Researcher: The target is the molybdopterin synthase sulfur carrier subunit from Acetobacter: MSVTVLYFAALRERLGKSSETASLHDATTVGEWIAAQGRVDPALADAFAGSGAIRVAVNKTLADLHAPLTDGDELALFPPMTGG

The starting antibody Fv, numbered sequentially along each chain, is: VH: DVQLQESGPSLVKPSQTLSLTCSVTGDSLYQLLDSWIRKFPGNRLEYMGYVVYTGRSEYNPSLKSRISITRDTSKNQYYLDLNSVTTEDTATYYCANLLTGYWGQGTLVTVSA VL: DIVLTQSPATLSVTPGNSVSLSCRASQSIDNVLHWYQQKSHESPRLLIKFATQLESGIPSRFSGSGSGTDFTLSINSVETEDFGMYFCQQIRNSPDTFGGGTKLEIK

A model of the two together, with the target as the first chain:
Amino acid sequence: MSVTVLYFAALRERLGKSSETASLHDATTVGEWIAAQGRVDPALADAFAGSGAIRVAVNKTLADLHAPLTDGDELALFPPMTGG
Amino acid sequence: DVQLQESGPSLVKPSQTLSLTCSVTGDSLYQLLDSWIRKFPGNRLEYMGYVVYTGRSEYNPSLKSRISITRDTSKNQYYLDLNSVTTEDTATYYCANLLTGYWGQGTLVTVSA
Amino acid sequence: DIVLTQSPATLSVTPGNSVSLSCRASQSIDNVLHWYQQKSHESPRLLIKFATQLESGIPSRFSGSGSGTDFTLSINSVETEDFGMYFCQQIRNSPDTFGGGTKLEIK
């Protein structure tokens, strides 16, 4: 089971990739996936350990960490907004 | 800047439940890998498990039948319950966040009649 | 379970000299290996994350290397404040595990 992950703006630069196909890790929500993937992805772990809220979208719809995540979904990650 | 603090009893009798609280303070937006770790006499460290903000927990299989890790997001706290303790559960208990690497100060719990 | 074997168990060093501490995993953990320092009566302090990444606030005399199964923590020019226990930890595979530790002591 997998998810397609898109990295935008400063996150793309920090992670050195714009997209990937990643394991779902048996996660059922975005937040659970981040917890699982952060164990094995240092740049992702650092992004979420820092100040500021990372923004997320599931299947092109803005969402939060509680949003469901299922096999084949598209998860987009954006850096924190700094002014608007 | 996140701080973790363990609280609970320092002495528990065999067969009872050991219950500890971790209070989290500071500016953390994500409670993703809130864990409990213990250090036995002799400096051996054992990972016990974690809870995520949704309430889903993962446990060390060695403890699976005796352990419960839960959270209360309104209080910014998470909890350890370890059932049916024996003297071999005597250890210093730490709460820690595995994503950030921040650990509490630890609390020594002695299991003795 | 993934066994992390730390060696040596005890390392005696004169301040100013350099040392290397070993952590070996029973199977590959990629780079998901963290190093902690723990001094007497203190909580563990994260030094190195993901084998090589120096944690903010940690002196540059600490460094980490390795991947797969063989990992090394190096301390260049040991200072008296560096004496204590050093643990490696993996979180790649459940359950998370720690090494048995290396005690760094004054020679």

Modeller: All structures and changes in binding here are predicted, not measured.

Researcher: What does light-chain p.Ser94Asp, in CDR-L3, do?

Modeller: It is predicted to be damaging. The serine has no consistent contact with the target, and the aspartate version cannot be placed reliably, so the contacts leave the loss unexplained. The starting design remains the baseline.

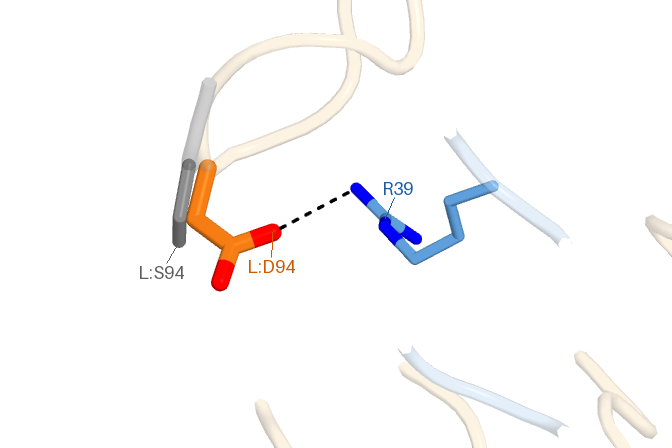
Light-chain p.Ser94Asp near target Arg39, with the old side chain gray, the new one orange and target residues blue. These views use one predicted model apiece and draw its polar contacts as dashes; a bond that most other predictions lack is treated as absent in the text.

Researcher: How about heavy-chain p.Tyr53Ser with p.Thr100Ile?

Modeller: Computed binding goes down, so neither is kept. In CDR-H2, Tyr53 lies against target Gly31, Leu65 and His66 and forms hydrogen bonds there; in CDR-H3, Thr100 rests on target Ala49. Serine may be too short to cover the tyrosine's patch, but the new pose is uncertain and either replacement could be responsible.

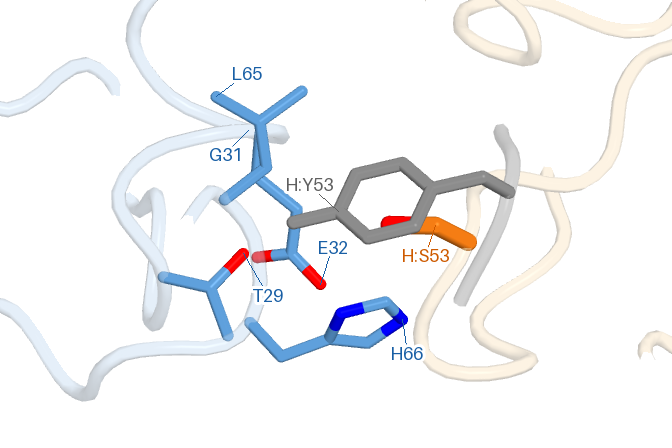
Heavy-chain p.Tyr53Ser with target Gly31, Leu65 and His66.

Researcher: And heavy-chain p.Leu33Tyr with light-chain p.Asp96Gln?

Modeller: A predicted loss, and the baseline stands. Heavy-chain Leu33 sits on the target helix at Ala35, while light-chain Asp96 forms a salt bridge with target Arg39. No dependable pose emerges, though tyrosine might crowd the helix and glutamine lacks the charge for that bridge.

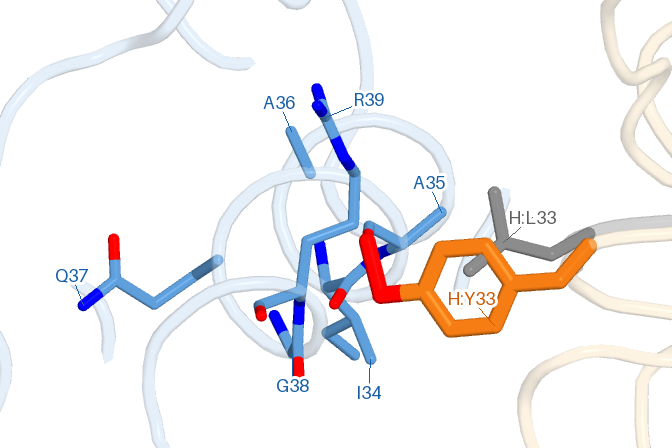
Heavy-chain p.Leu33Tyr with target Ala35 and Arg39.

Researcher: What about heavy-chain p.Leu32His alone?

Modeller: The modelled interaction gets weaker, so leucine stays. This CDR-H1 residue covers target Gly31, Ile34 and Ala35. Histidine's placement is unresolved, but a polar ring plausibly suits this nonpolar surface poorly, since it offers little to replace hydrogen bonds to water.

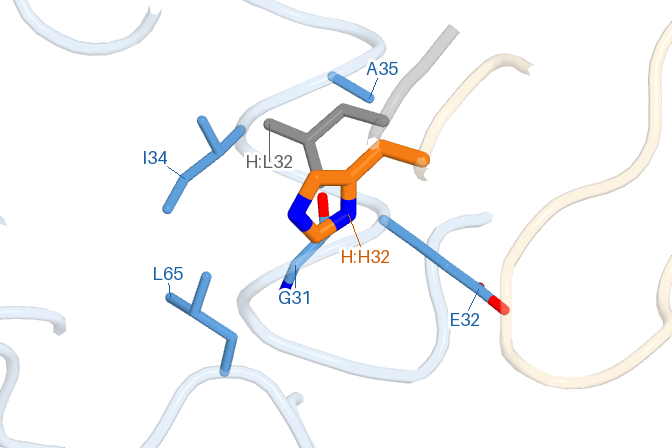
Heavy-chain p.Leu32His with target Gly31, Ile34 and Ala35.

Researcher: What follows from light-chain p.Val32Ile and p.Asp96Pro?

Modeller: The pair is predicted to be damaging and is dropped. Val32, in CDR-L1, touches target Val40. Isoleucine adds bulk there, while proline removes the charge facing target Arg39 and constrains CDR-L3. Either could matter, and the complex is too uncertain to tell.

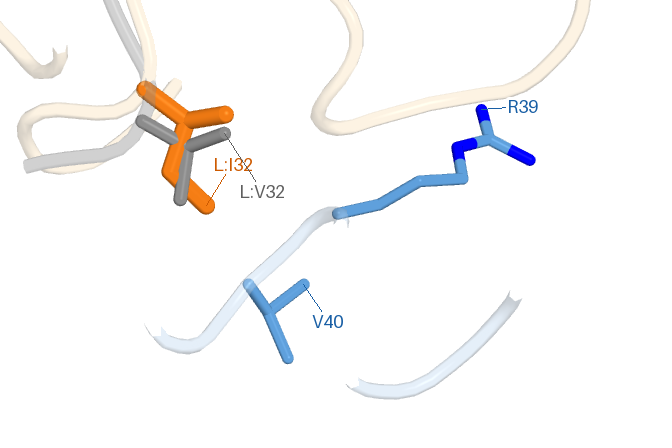
Light-chain p.Val32Ile with target Arg39 and Val40.

Researcher: Consider heavy-chain p.Thr54Lys with light-chain p.Phe50Trp and p.Ile91Tyr.

Modeller: Computed binding goes down, and all are discarded. Heavy-chain Thr54 hydrogen-bonds to target Glu32. Light-chain Phe50 spans target Arg39 through Pro42 plus Ala45, and light-chain Ile91 lies against target Arg39. Every replacement is larger, so crowding is possible, but there is no trustworthy pose to confirm it.

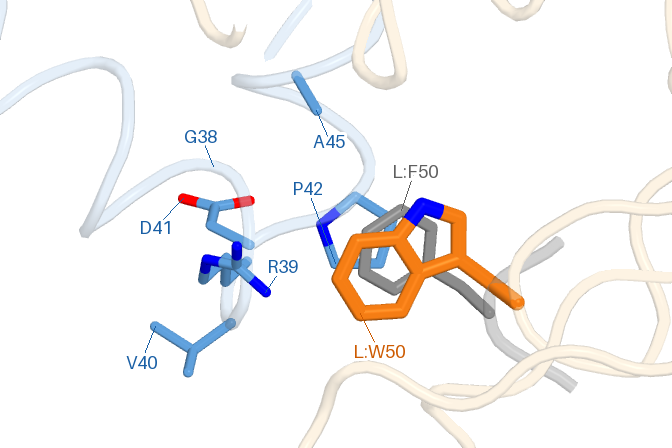
Light-chain p.Phe50Trp with target Arg39, Val40, Pro42 and Ala45.

Researcher: What happens with heavy-chain p.Tyr53Phe?

Modeller: It is predicted to be tolerated, with binding about level, and the baseline keeps tyrosine. The ring still meets target Gly31, Leu65 and His66. Hydrogen bonds to target Thr29 and the backbone of Gly31 and Leu65 disappear, and light-chain Phe50 slips off target Ala45. Those hydrogen bonds apparently add little.

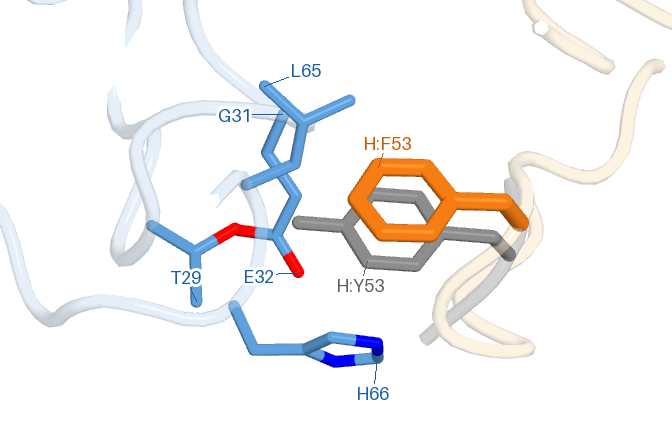
Heavy-chain p.Tyr53Phe with target Thr29, Gly31, Leu65 and His66.

Researcher: And heavy-chain p.Tyr50Ile with light-chain p.Val32Ile?

Modeller: The result is a predicted loss, so neither carries forward. Heavy-chain Tyr50 only grazes target Arg39, and light-chain Val32 meets target Val40. The new arrangement is unclear. Isoleucine at light-chain 32 again accompanies a loss, but has not been examined alone.

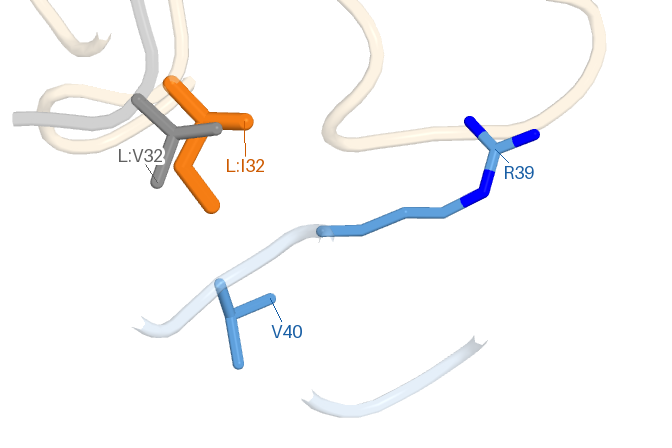
Light-chain p.Val32Ile beside target Arg39 and Val40.

Researcher: How does light-chain p.Ile91Thr fare?

Modeller: Computed binding goes up, making this the baseline. Isoleucine hydrogen-bonds to target Arg39 through its own backbone; threonine bonds to the arginine's backbone and still nestles against it. A smaller, polar side chain seems to suit this spot. Heavy-chain Tyr50 also closes on Arg39, and heavy-chain Tyr30 gains a hydrogen bond to the target Gly52 backbone, while heavy-chain Thr100 eases off target Ala49.

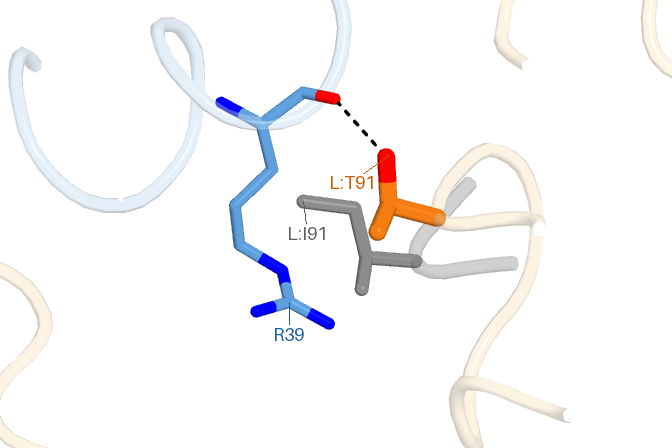
Light-chain p.Ile91Thr with target Arg39.

Researcher: What about heavy-chain p.Val52Ile with light-chain p.Gln53Arg?

Modeller: Together they are predicted to be advantageous, and both join the baseline. Heavy-chain Ile52 rests on target Glu32 and light-chain Arg53 on target Pro42, which their predecessors only brushed. Longer side chains probably fill these gaps, although heavy-chain Thr54 loses its hydrogen bond to Glu32. Neither can be credited separately.

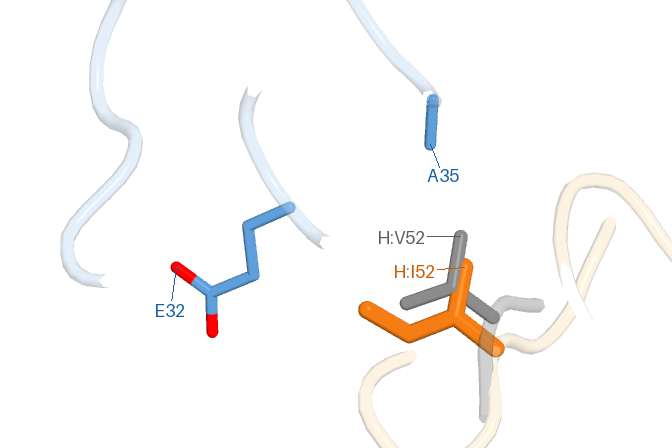
Heavy-chain p.Val52Ile with target Glu32 and Ala35.

Researcher: And heavy-chain p.Tyr50Ser with light-chain p.Asp96Tyr?

Modeller: The modelled interaction gets much weaker, so the baseline holds. Both original residues engage target Arg39, the tyrosine by packing and the aspartate by charge. The complex becomes uncertain, but removing both partners together could explain the large drop.

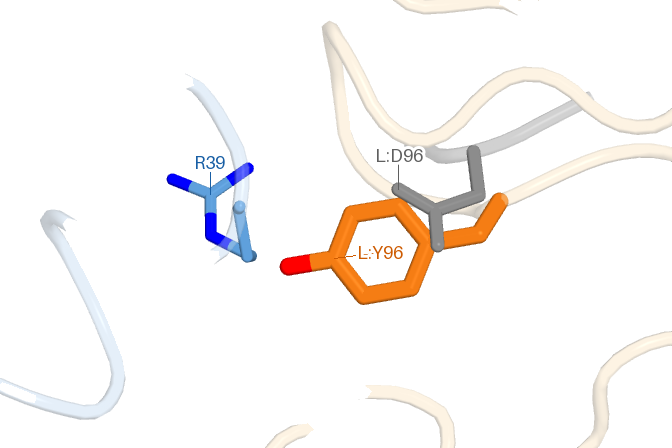
Light-chain p.Asp96Tyr with target Arg39.

Researcher: What does heavy-chain p.Leu98Phe do in CDR-H3?

Modeller: It brings a predicted gain and is kept. Leucine skims target Arg39, phenylalanine skims Gly38 as well, and heavy-chain Leu99 loses contact with target Phe48. Such light contacts do not explain the gain.

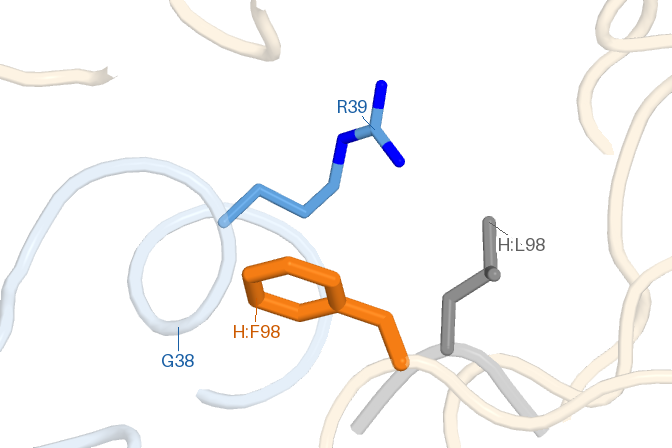
Heavy-chain p.Leu98Phe with target Gly38 and Arg39.

Researcher: How about heavy-chain p.Tyr53Arg with light-chain p.Val32Ala?

Modeller: Computed binding goes up, and both enter the baseline. Heavy-chain Arg53 retains only the tyrosine's packing against target Leu65, and light-chain Ala32 leaves target Val40, just brushing Arg39. However, heavy-chain Ile52 now reaches target Gly31, and heavy-chain Thr54 reaches target Leu65 and His66. CDR-H2 may settle closer, though which replacement allows that is unknown.

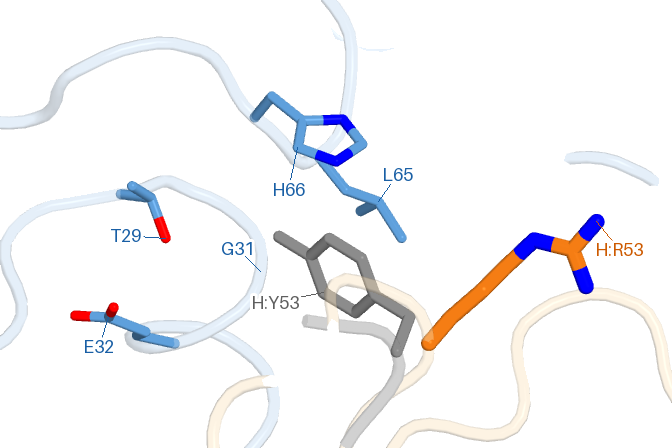
Heavy-chain p.Tyr53Arg with target Gly31, Leu65 and His66.

Researcher: Consider heavy-chain p.Tyr30Phe and p.Thr100Val with light-chain p.Asn93Phe.

Modeller: A large predicted loss; none is retained. Heavy-chain Tyr30 lies against target Phe48, Ala53 and Ile54, hydrogen-bonding to the Ile54 backbone. Heavy-chain Thr100 and light-chain Asn93 sit loosely by target Ala49 and Arg39, respectively. Losing the tyrosine hydroxyl is a plausible cause, but the pose is unreliable and every replacement removes a polar group.

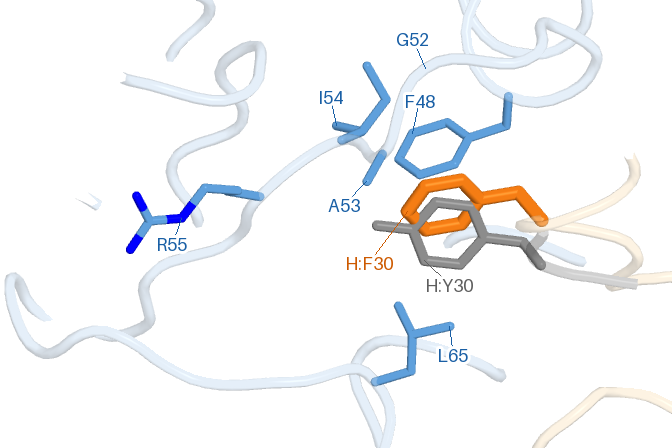
Heavy-chain p.Tyr30Phe with target Phe48, Ala53 and Ile54.

Researcher: And heavy-chain p.Leu29Arg with light-chain p.Phe50Tyr?

Modeller: This is predicted to be very damaging, leaving the baseline unchanged. Heavy-chain Leu29 covers the target loop from Ser51 to Ala53, and light-chain Phe50 covers the patch around target Pro42. An added charge or hydroxyl could be costly to bury there, but no clear pose shows which.

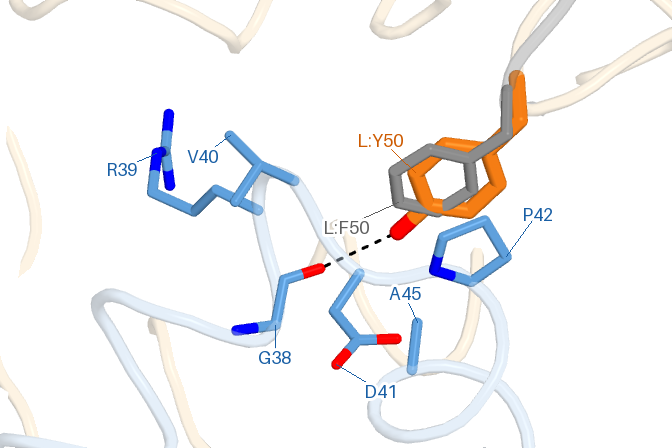
Light-chain p.Phe50Tyr with target Arg39, Val40, Pro42 and Ala45.

Researcher: What about heavy-chain p.Leu32Ile and p.Arg56His with light-chain p.Ser94Asp?

Modeller: The modelled interaction gets stronger, and all are adopted. Heavy-chain Ile32 keeps the leucine's current contacts, target Ile34 and Phe48, and adds Ala35 and Leu65. Heavy-chain His56 stays against target Glu32 without arginine's salt bridge. Light-chain Ser94 by now hydrogen-bonds to target Arg39, and aspartate turns that into a salt bridge. That replacement alone gave a predicted loss earlier, so either its surroundings now suit it or the other replacements compensate.

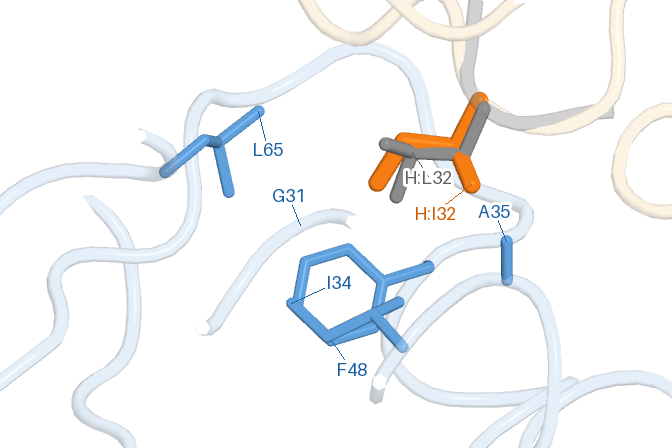
Heavy-chain p.Leu32Ile with target Ile34, Ala35, Phe48 and Leu65.

Researcher: What happens with light-chain p.Asp94Gly?

Modeller: Computed binding hardly moves, and the baseline keeps aspartate. Glycine gives up the salt bridge and only skirts target Arg39, while heavy-chain Leu99 regains target Phe48. This bridge therefore seems dispensable.

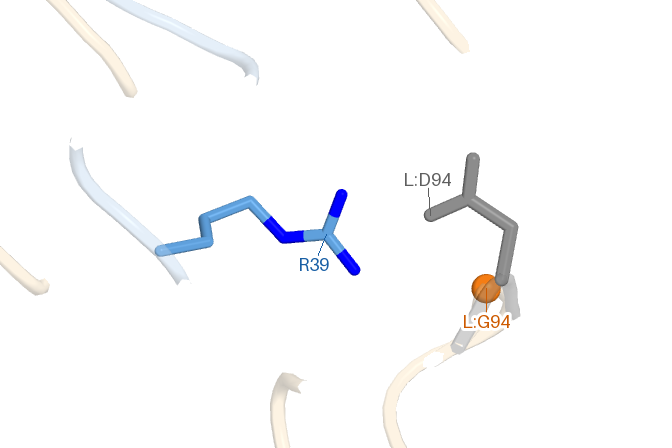
Light-chain p.Asp94Gly with target Arg39.

Researcher: And heavy-chain p.Leu99Ile?

Modeller: It is predicted to be tolerated, without a gain, so leucine stays. Isoleucine keeps target Ala45 and trades Gly38 for Phe48 and Ala49. Meanwhile, heavy-chain Leu29, Ile32 and Ile52 lose touch with target Ala53, Leu65 and Glu32, respectively. The gains and losses seem to cancel.

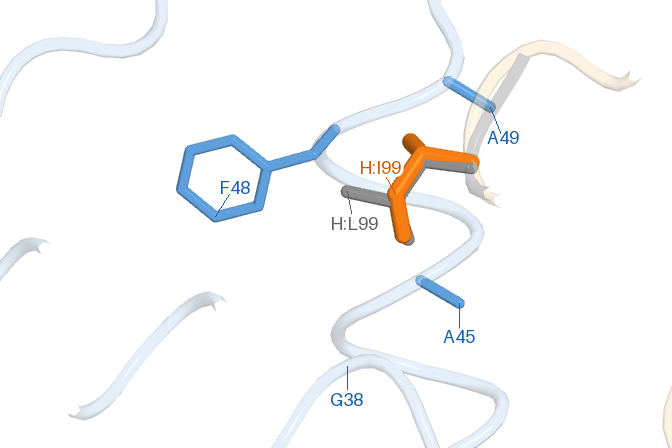
Heavy-chain p.Leu99Ile with target Gly38, Ala45, Phe48 and Ala49.

Researcher: Which design is best overall?

Modeller: The one combining heavy-chain p.Leu32Ile, p.Val52Ile, p.Tyr53Arg, p.Arg56His and p.Leu98Phe with light-chain p.Val32Ala, p.Gln53Arg, p.Ile91Thr and p.Ser94Asp. It has a confidently modelled interface and a large predicted gain over the start: VH: DVQLQESGPSLVKPSQTLSLTCSVTGDSLYQILDSWIRKFPGNRLEYMGYVIRTGHSEYNPSLKSRISITRDTSKNQYYLDLNSVTTEDTATYYCANFLTGYWGQGTLVTVSA VL: DIVLTQSPATLSVTPGNSVSLSCRASQSIDNALHWYQQKSHESPRLLIKFATRLESGIPSRFSGSGSGTDFTLSINSVETEDFGMYFCQQTRNDPDTFGGGTKLEIK

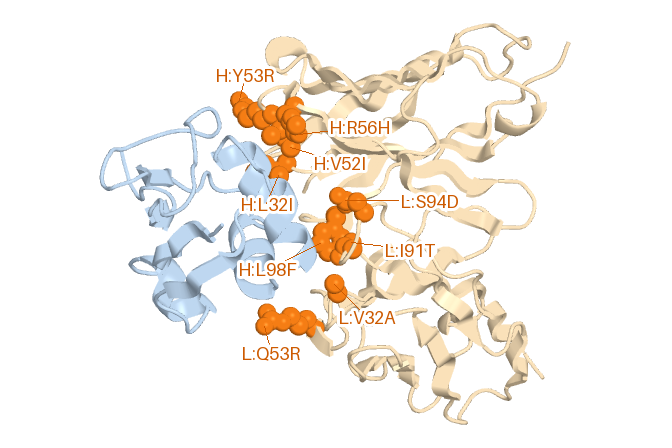
The final complex, with the target pale blue, the binder pale orange and side chains that differ from the start as orange spheres.

Researcher: What does this target want from a binder?

Modeller: The predictions favor surrounding target Arg39 with a small polar residue at light-chain 91, aspartate at light-chain 96 and an aromatic neighbor at heavy-chain 98. A further charge at light-chain 94 appears optional.

They also favor aliphatic side chains at heavy-chain 29, 32, 33 and 99 over the target's largely nonpolar surface around Ile34, Ala35, Ala45, Phe48 and Ala53. Heavy-chain Tyr30 supplies a ring and a hydrogen bond to the target Ile54 backbone, and light-chain Phe50 covers the Pro42 patch. Longer side chains at heavy-chain 52 and light-chain 53 help as a pair, while heavy-chain 53 can meet target Leu65 with either a ring or arginine.

They argue against histidine at heavy-chain 32. Removing light-chain Asp96, enlarging light-chain Phe50 or Val32, and replacing heavy-chain Leu29, Tyr30 or Tyr50 also look risky, though those predicted losses all come from combined replacements.